Client: The target is a cyanobacterial DUF2288 domain-containing protein: MSDLKTQLQEQIAEIDWKDLIPHAQRDVIIVVHDNLDLIEVANAIALNDTKTIENLISEQLIQKPNTEQLSQWNSQPTTQFQTVIVQPFVLIKNCQ

My starting antibody Fv is: VH: QVQLVQSGAEVKKPGSSVKVSCKASGGAFTMYIYSWVRQAPGQGLEWMGGILPFSGSINYAQKFQGRVTITADESTSTAYMELSSLRSEDTAVYYCARTVGKTSRLRFLAIWGQGTMVTVSS VL: DIQMTQSPSTLSASVGDRVTITCRASQSISDYLAWYQQKPGKAPKLLIYKASTLQSGVPSRFSGSGSGTEFTLTISSLQPDDFATYYCQQGYSEILTFGGGTKVEIK

Modelled complex:
């Protein structure tokens, strides 16, 4: 478990929206609420912790990008996100 | 330790193509930008292009547009550069290099391969 | 493309000298500039990035300054290991460009 979090931490990158667009087009982006720790969410998904995942979804703390977010980010393609890959998903969280 | 290991030296005839590989060790292969830089004998450094494997985004220097193809293979952590329609002026050492950080904005080359000599002669 | 003009092209110096190399960009690049050292037969080595940030393992006698269009690399007291060719490189654009190089030779 700590080994996996270390591996996930090593994968975190700061990526512009323009480079996330191909993943958004494949519908694999998960938006993580600003108040959450990206690595904790990534770890839960990687371990298939279905109880935690279901709670996060029901609380709207993780979700797919909505139409307003996509419109905003497409108009400002240099917006940066903390990004981590948990195959097949790409988890993103606002840097700012 | 992070290393970039390139394929070996090549001797090519004019009009042919060369494909150079660059295998990256270490994690997070897709999250760095990999650039190709060449240096002809006695000359300076010339950036050819770069790829961010995460997005597949590729940029080429105008001089090489149409002759260079840069690709990446995530499953083998390997970047490739192919230069076609070779001329004697393409005789150079070809380097691959990786950016300093995991960000799409810091375009500074911290890790370099050992270089691949490509000689184009008739 | 953003043109990078480096001066001088060749510089003769003695051990202990203060050496200054300049780099000028054809347009503002903010502080998105790196300096590299290269010795014959070897790959370039990153010394400084983001104009003034020293790369890990680089001796403190190396320093960088500048912003906008004018940048300098300074070696405060030249050592025998510092005879090499130095290149600047802008990373502001997605299309990277290098300066022409400055060869630092023993006097």
């Amino acid at each position: 478990m700590s080994d996996l979090k270390t591996q996930l931490q090593e994968q975190i990158a700061e990526i512009d929206w323009k480079d996330l667009i191909p993943h958004a087009q494949r519908d694999v982006i998960i938006v993580v609420h600003d108040n959450l720790d990206l690595i904790e969410v990534a770890n839960a998904i990687a371990l298939n912790d279905t109880k935690t995942i279901e709670n996060l979804i029901s609380e709207q703390l993780i979700q797919k990008p909505n139409t307003e977010q996509l419109s905003q980010w497409n108009s400002q393609p240099t917006t940066q996100f903390q990004t981590v890959i948990v195959q097949p998903f790409v988890l993103i969280k606002n840097c700012q | 330790q992070v290393q970039l290991v390139q394929s070996g030296a090549e001797v090519k005839k004019p009009g042919s193509s060369v494909k150079v590989s660059c295998k990256a060790s270490g994690g997070a292969f897709t999250m760095y930008i990999y650039s190709w830089v060449r240096q002809a004998p006695g000359q300076g450094l010339e950036w050819m292009g770069g790829i961010l494997p995460f997005s597949g985004s590729i940029n080429y220097a105008q001089k090489f547009q149409g002759r260079v193809t840069i690709t990446a293979d995530e499953s083998t952590s390997t970047a490739y550069m192919e230069l076609s329609s070779l001329r004697s002026e393409d005789t150079a050492v070809y380097y691959c290099a990786r950016t300093v950080g995991k960000t799409s904005r810091l375009r500074f080359l911290a890790i370099w391969g050992q270089g691949t000599m490509v000689t184009v002669s008739s | 493309d953003i043109q990078m003009t480096q001066s001088p092209s060749t510089l003769s110096a003695s051990v202990g000298d203060r050496v200054t190399i300049t780099c000028r960009a054809s347009q503002s690049i903010s502080d998105y500039l790196a300096w590299y050292q290269q010795k014959p037969g070897k790959a370039p080595k990153l010394l400084i990035y983001k104009a003034s940030t020293l790369q890990s393992g680089v001796p403190s006698r190396f320093s960088g300054s500048g912003s906008g269009t004018e940048f300098t690399l300074t070696i405060s007291s030249l050592q025998p290991d510092d005879f090499a060719t130095y290149y600047c490189q802008q990373g502001y654009s997605e299309i990277l460009t290098f300066g022409g190089g400055t060869k630092v030779e023993i006097k």

Where do they meet?

Consultant: Mainly along the target's Ala13–Asp16 strand, the helical stretch from Lys18 to His23, and strand residues including Thr83, Ile85 and Val90. H: and L: mark the antibody's heavy and light chains, target residues go unprefixed, and numbering is sequential along each chain. Every structure and outcome here is computed, not measured.

Client: The starting design is our baseline. Does a candidate with H:p.Leu52Ile, H:p.Phe54Met, H:p.Arg105Lys and L:p.Glu94Tyr retain less affinity?

Consultant: Yes, it is predicted to retain less. H:Phe54 nestles among Ile15, Leu20, His23, Thr83, Ile85 and Val90; slimmer methionine reaches only Leu20, His23 and Ile85. H:Lys105 loses arginine's salt bridge to Asp16 and hydrogen bond to the Thr78 backbone. L:Tyr94 trades a Lys18 salt bridge for packing and an Asp16 hydrogen bond, while H:Ile52 still touches Asp19.

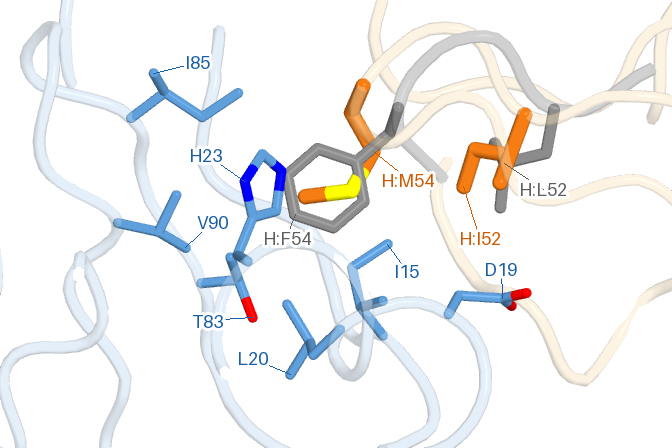
H:p.Phe54Met and H:p.Leu52Ile near Ile15, Asp19 and Ile85, with old side chains gray, new ones orange and target residues blue. The close-ups each come from a single predicted structure, whose polar contacts are dashed; the text goes by what most predictions agree on, which may be fewer bonds.

Client: True or false: H:p.Leu52Ile, H:p.Phe54Tyr, H:p.Ser104Arg and H:p.Arg105Lys together change binding very little.

Consultant: False; predicted binding deteriorates sharply, and no reliable pose emerges. Tyrosine's hydroxyl may suit the largely hydrophobic pocket poorly, and the side chains bonding to Asp16 are replaced.

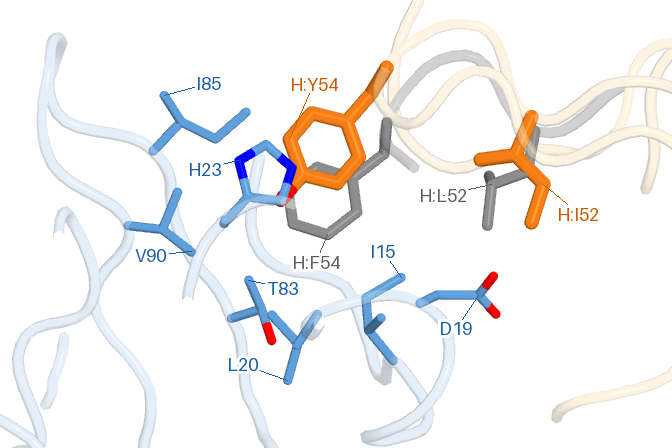
H:p.Phe54Tyr and H:p.Leu52Ile on the baseline pose, near Asp19, Leu20 and Val90.

Client: Does combining H:p.Met31Glu, H:p.Phe54Met, H:p.Ser55Thr and H:p.Arg105Lys sacrifice binding strength?

Consultant: Yes, heavily, in the prediction. The placement is uncertain, but glutamate would put an acid where H:Met31 rests on Ala13 and Ile85, possibly compounding the losses at H:54 and H:105.

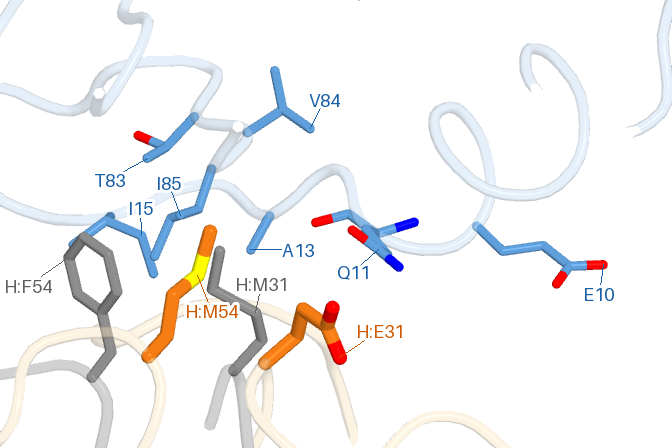
H:p.Phe54Met and H:p.Met31Glu near Ala13, Ile15 and Ile85.

Client: Would H:p.Leu52Ile, H:p.Lys102Pro, H:p.Ser104Asn and H:p.Arg105Lys help or hurt?

Consultant: Hurt, badly, by prediction, leaving no trustworthy pose. H:Lys102 and H:Ser104 pair backbone to backbone with Glu14. Proline lacks an amide hydrogen and restricts the backbone, so it may disrupt that pairing.

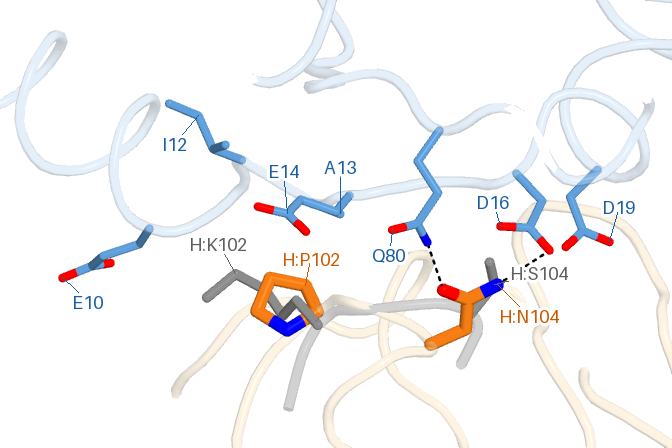
H:p.Lys102Pro and H:p.Ser104Asn near Glu10, Glu14 and Asp16.

Client: How would H:p.Ser55Tyr with H:p.Arg105Tyr change the interaction?

Consultant: It is expected to weaken it greatly, with no settled arrangement. Bulky rings replace a small hydrogen-bond partner for Asp19 and the positive charge facing Asp16; either could be responsible.

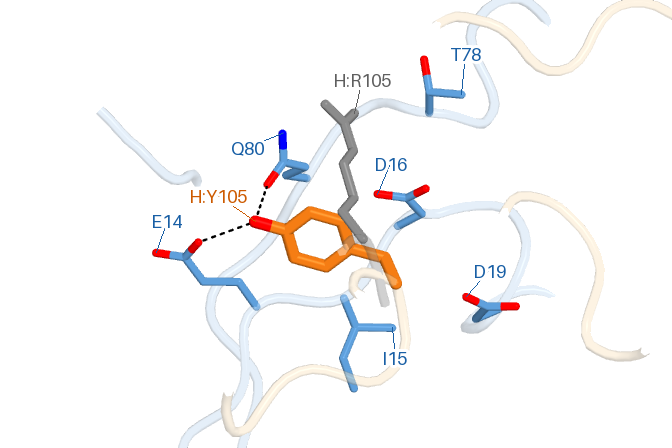
H:p.Arg105Tyr near Asp16, Thr78 and Gln80.

Client: Predict which way H:p.Lys102Ile with L:p.Glu94Trp shifts affinity.

Consultant: Downward; affinity likely drops steeply, and the pose becomes unreliable. Isoleucine's side chain cannot reproduce lysine's hydrogen bond to the Glu10 backbone, and tryptophan cannot form the Lys18 salt bridge. Their shares are unclear.

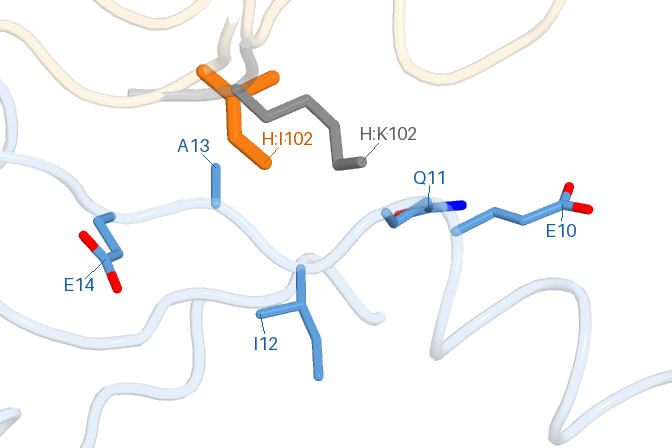
H:p.Lys102Ile on the baseline pose, near Glu10, Ile12 and Glu14.

Client: Does the candidate with H:p.Thr103Arg and H:p.Ser104Met retain less affinity?

Consultant: No, predicted affinity is about the same. H:Arg103 swaps threonine's bond to the Glu14 backbone for a salt bridge with Glu14. H:Met104 gives up the Asp16 hydrogen bonds but leans on Ile15 and preserves the backbone pairing. Gains and losses seem to cancel, so the baseline stays.

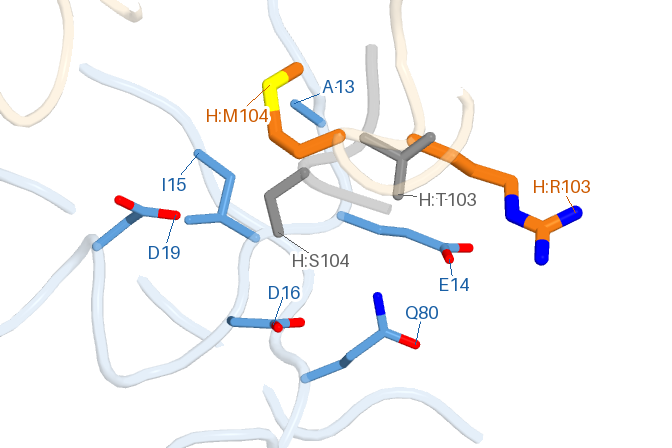
H:p.Ser104Met and H:p.Thr103Arg near Glu14, Ile15 and Asp16.

Client: True or false: H:p.Ala28Pro, H:p.Met31Tyr, H:p.Leu52Phe and H:p.Phe54Ala together change binding very little.

Consultant: False; computed binding deteriorates severely, without a credible pose. Alanine would leave the H:Phe54 pocket mostly empty, a plausible cause, though the other mutations may contribute.

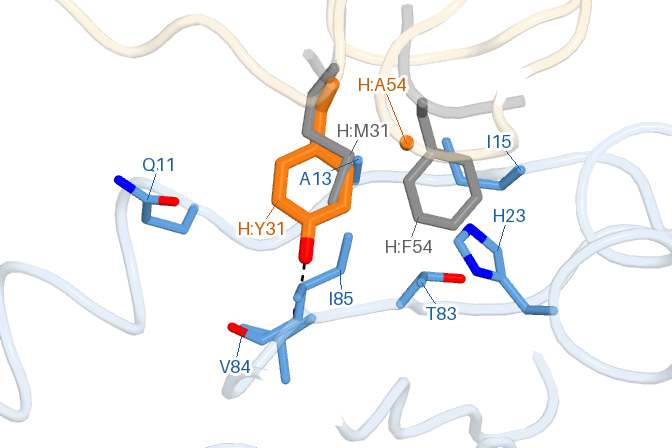
H:p.Met31Tyr and H:p.Phe54Ala near Ile15, His23 and Ile85.

Client: Does H:p.Met31Arg with H:p.Tyr34Phe sacrifice strength?

Consultant: No, predicted strength is preserved. Arginine's long stem covers Ala13 and Ile85 as methionine does, and it adds hydrogen bonds to Thr83 and the Gln11 backbone. H:Phe54 loses touch with Thr83, and H:34 has no steady contact either way. Neither mutation is kept.

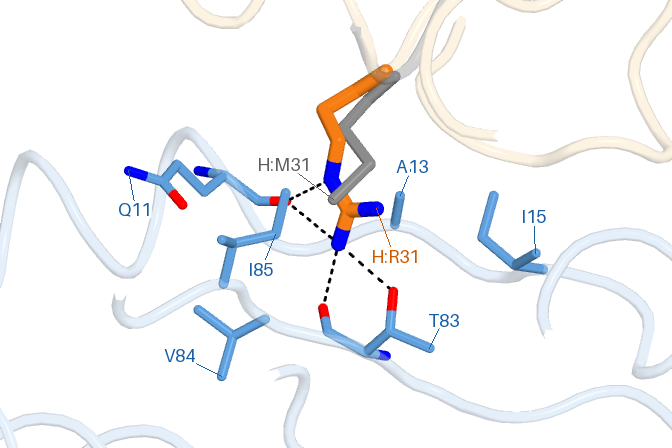
H:p.Met31Arg near Gln11, Thr83 and Ile85.

Client: Would H:p.Leu52Phe with H:p.Ser57Tyr help or hurt?

Consultant: Help, according to the prediction. H:Phe52 keeps leucine's contact with Asp19 and extends to hydrophobic Ile15. Where serine only grazes Asp19, H:Tyr57 lies against Asp19 and Pro22 and hydrogen-bonds to the Lys18 backbone. Asp19 also switches its hydrogen bond from H:Ser55 to H:Ser104. The rings probably help by covering more surface, and this becomes the baseline.

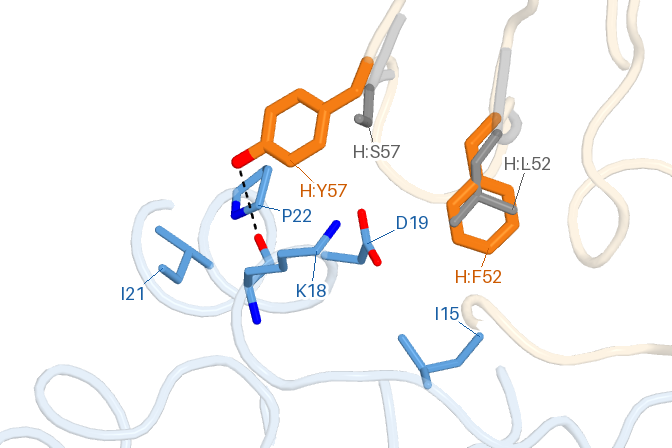
H:p.Ser57Tyr and H:p.Leu52Phe near Ile15, Asp19 and Pro22.

Client: How would H:p.Ile33Thr with H:p.Tyr57Thr change the interaction?

Consultant: It would likely weaken it. H:Thr57 bonds to Asp19, as H:Ser55 does again, but tyrosine's Lys18 and Pro22 contacts vanish. H:33 makes no steady target contact, yet could matter through loop shape. The baseline stands.

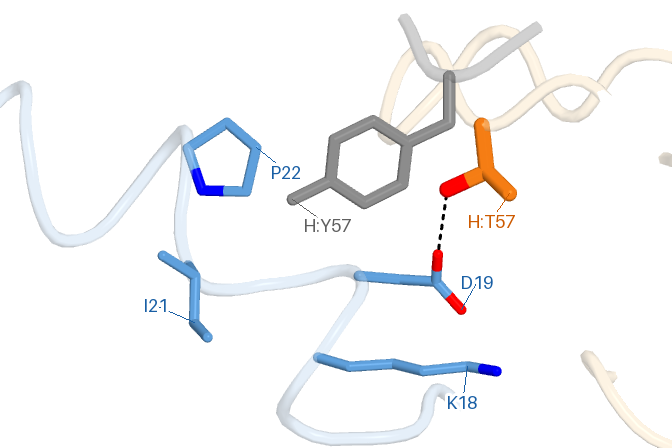
H:p.Tyr57Thr near Lys18, Asp19 and Pro22.

Client: Predict which way H:p.Ala28Gly, H:p.Phe52Leu, H:p.Phe54Tyr and H:p.Arg105Val shift affinity.

Consultant: Downward; affinity likely plunges, with no dependable pose. The mutations shorten the side chains touching Gln11 and Ile15, add a hydroxyl to the pocket and remove the charge facing Asp16, so blame cannot be divided.

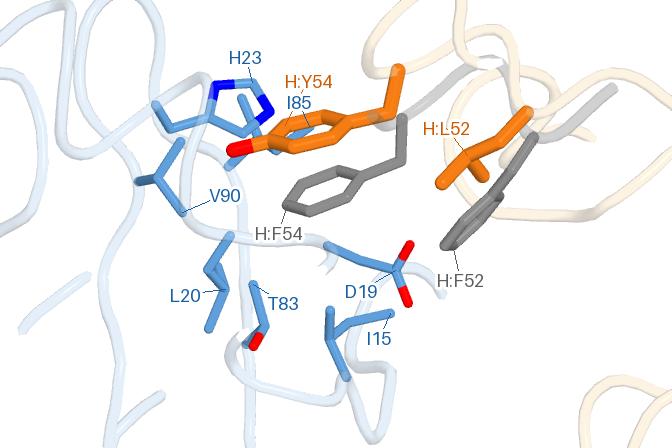
H:p.Phe54Tyr and H:p.Phe52Leu on the baseline pose, near Ile15, Asp19 and Leu20.

Client: Does the candidate with H:p.Thr103Ser and L:p.Glu94Tyr retain less affinity?

Consultant: No, it is predicted to hold more, and becomes the baseline. L:Tyr94 replaces the Lys18 salt bridge with packing on Lys18 and a hydrogen bond to Asp19. H:Ser55 regains its Asp19 bond, and H:Arg107 no longer sits near the like-charged Lys18. These gains may outweigh H:Ser103 losing threonine's grip on Glu14. The same tyrosine appears in the first candidate, so its benefit, if any, depends on the accompanying mutations.

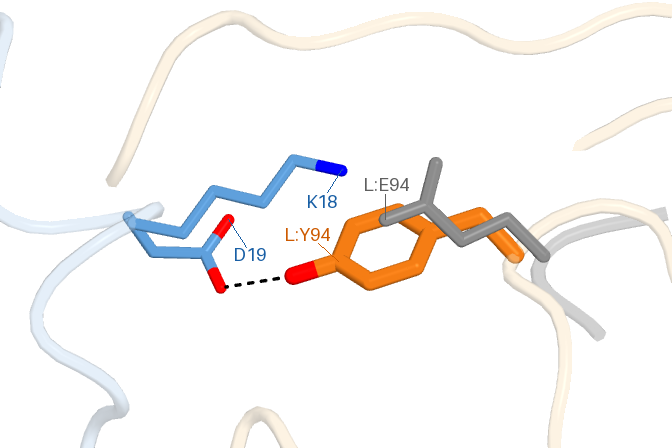
L:p.Glu94Tyr near Lys18 and Asp19.

Client: True or false: H:p.Arg105Met with L:p.Tyr94Phe changes binding very little.

Consultant: False; modelled binding deteriorates drastically, and the placement is unresolved. Both replacements keep bulk but drop the polar groups reaching Asp16, Thr78 and Asp19, suggesting that shape alone is insufficient.

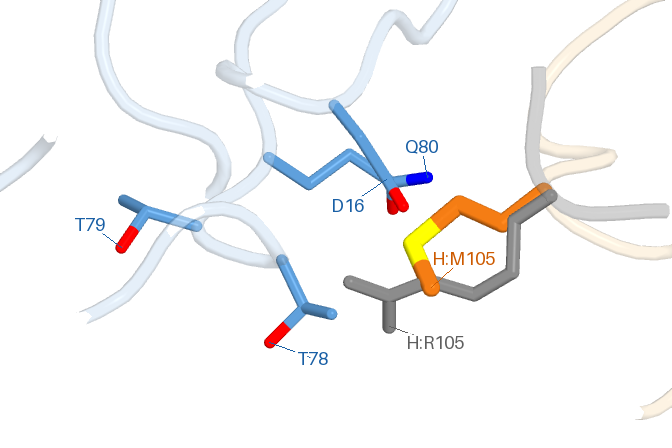
H:p.Arg105Met on the baseline pose, near Asp16, Thr78 and Gln80.

Client: Does combining H:p.Tyr32Ala, H:p.Tyr34Phe, H:p.Tyr57Ser and H:p.Val100Asn sacrifice strength?

Consultant: No, predicted strength improves, and all four are kept. H:Ser57 surrenders tyrosine's contacts and merely brushes Asp19; the other mutated positions have no steady target contact. Elsewhere, H:Thr30 gains Ile85, H:Met31 gains Thr83 and H:Phe54 gains Asp19, while H:Lys102 leaves Ile12 and Ala13. The loops may settle differently, but the contacts don't fully explain the gain. Evidently H:Tyr57 is dispensable here.

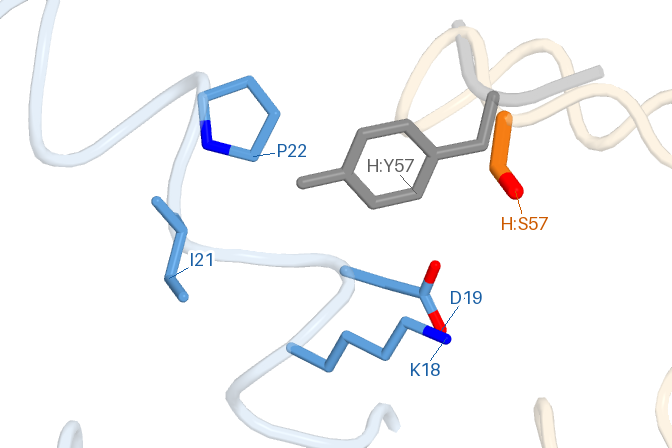
H:p.Tyr57Ser near Lys18, Asp19 and Pro22.

Client: Which design is best overall?

Consultant: That last one, with a confidently modelled interface and far better predicted binding than the start. It carries H:p.Tyr32Ala, H:p.Tyr34Phe, H:p.Leu52Phe, H:p.Val100Asn, H:p.Thr103Ser and L:p.Glu94Tyr, with H:57 back to serine.

Its sequence is: VH: QVQLVQSGAEVKKPGSSVKVSCKASGGAFTMAIFSWVRQAPGQGLEWMGGIFPFSGSINYAQKFQGRVTITADESTSTAYMELSSLRSEDTAVYYCARTNGKSSRLRFLAIWGQGTMVTVSS VL: DIQMTQSPSTLSASVGDRVTITCRASQSISDYLAWYQQKPGKAPKLLIYKASTLQSGVPSRFSGSGSGTEFTLTISSLQPDDFATYYCQQGYSYILTFGGGTKVEIK

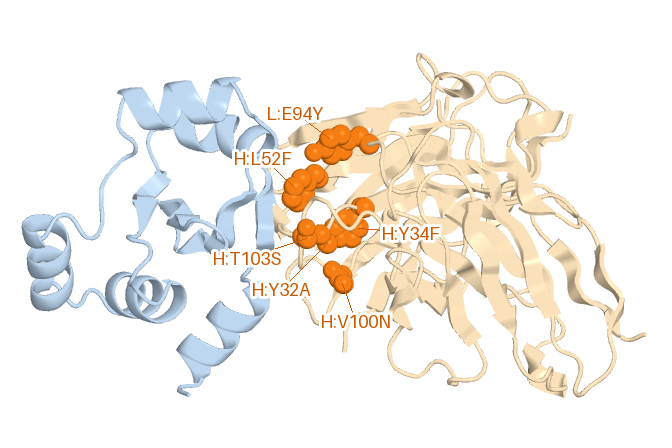
The final complex, with the target pale blue, the binder pale orange and side chains differing from the start as orange spheres.

Client: So what does this target want?

Consultant: The predictions favor phenylalanine at H:54 in the hydrophobic pocket, another at H:52 against Ile15, and a long side chain at H:31 over Ala13 and Ile85. They favor H:102 and H:104 pairing with the Glu14 backbone, H:Lys102 reaching Glu10, H:Arg105 facing Asp16, and hydroxyls at H:55 and L:94 for Asp19. H:103 and H:57 allow more variety.

They discourage proline in the pairing segment and replacing H:Phe54 or H:Arg105, even conservatively. Every candidate altering those residues fares worse, though always alongside other mutations, so their individual importance remains an inference.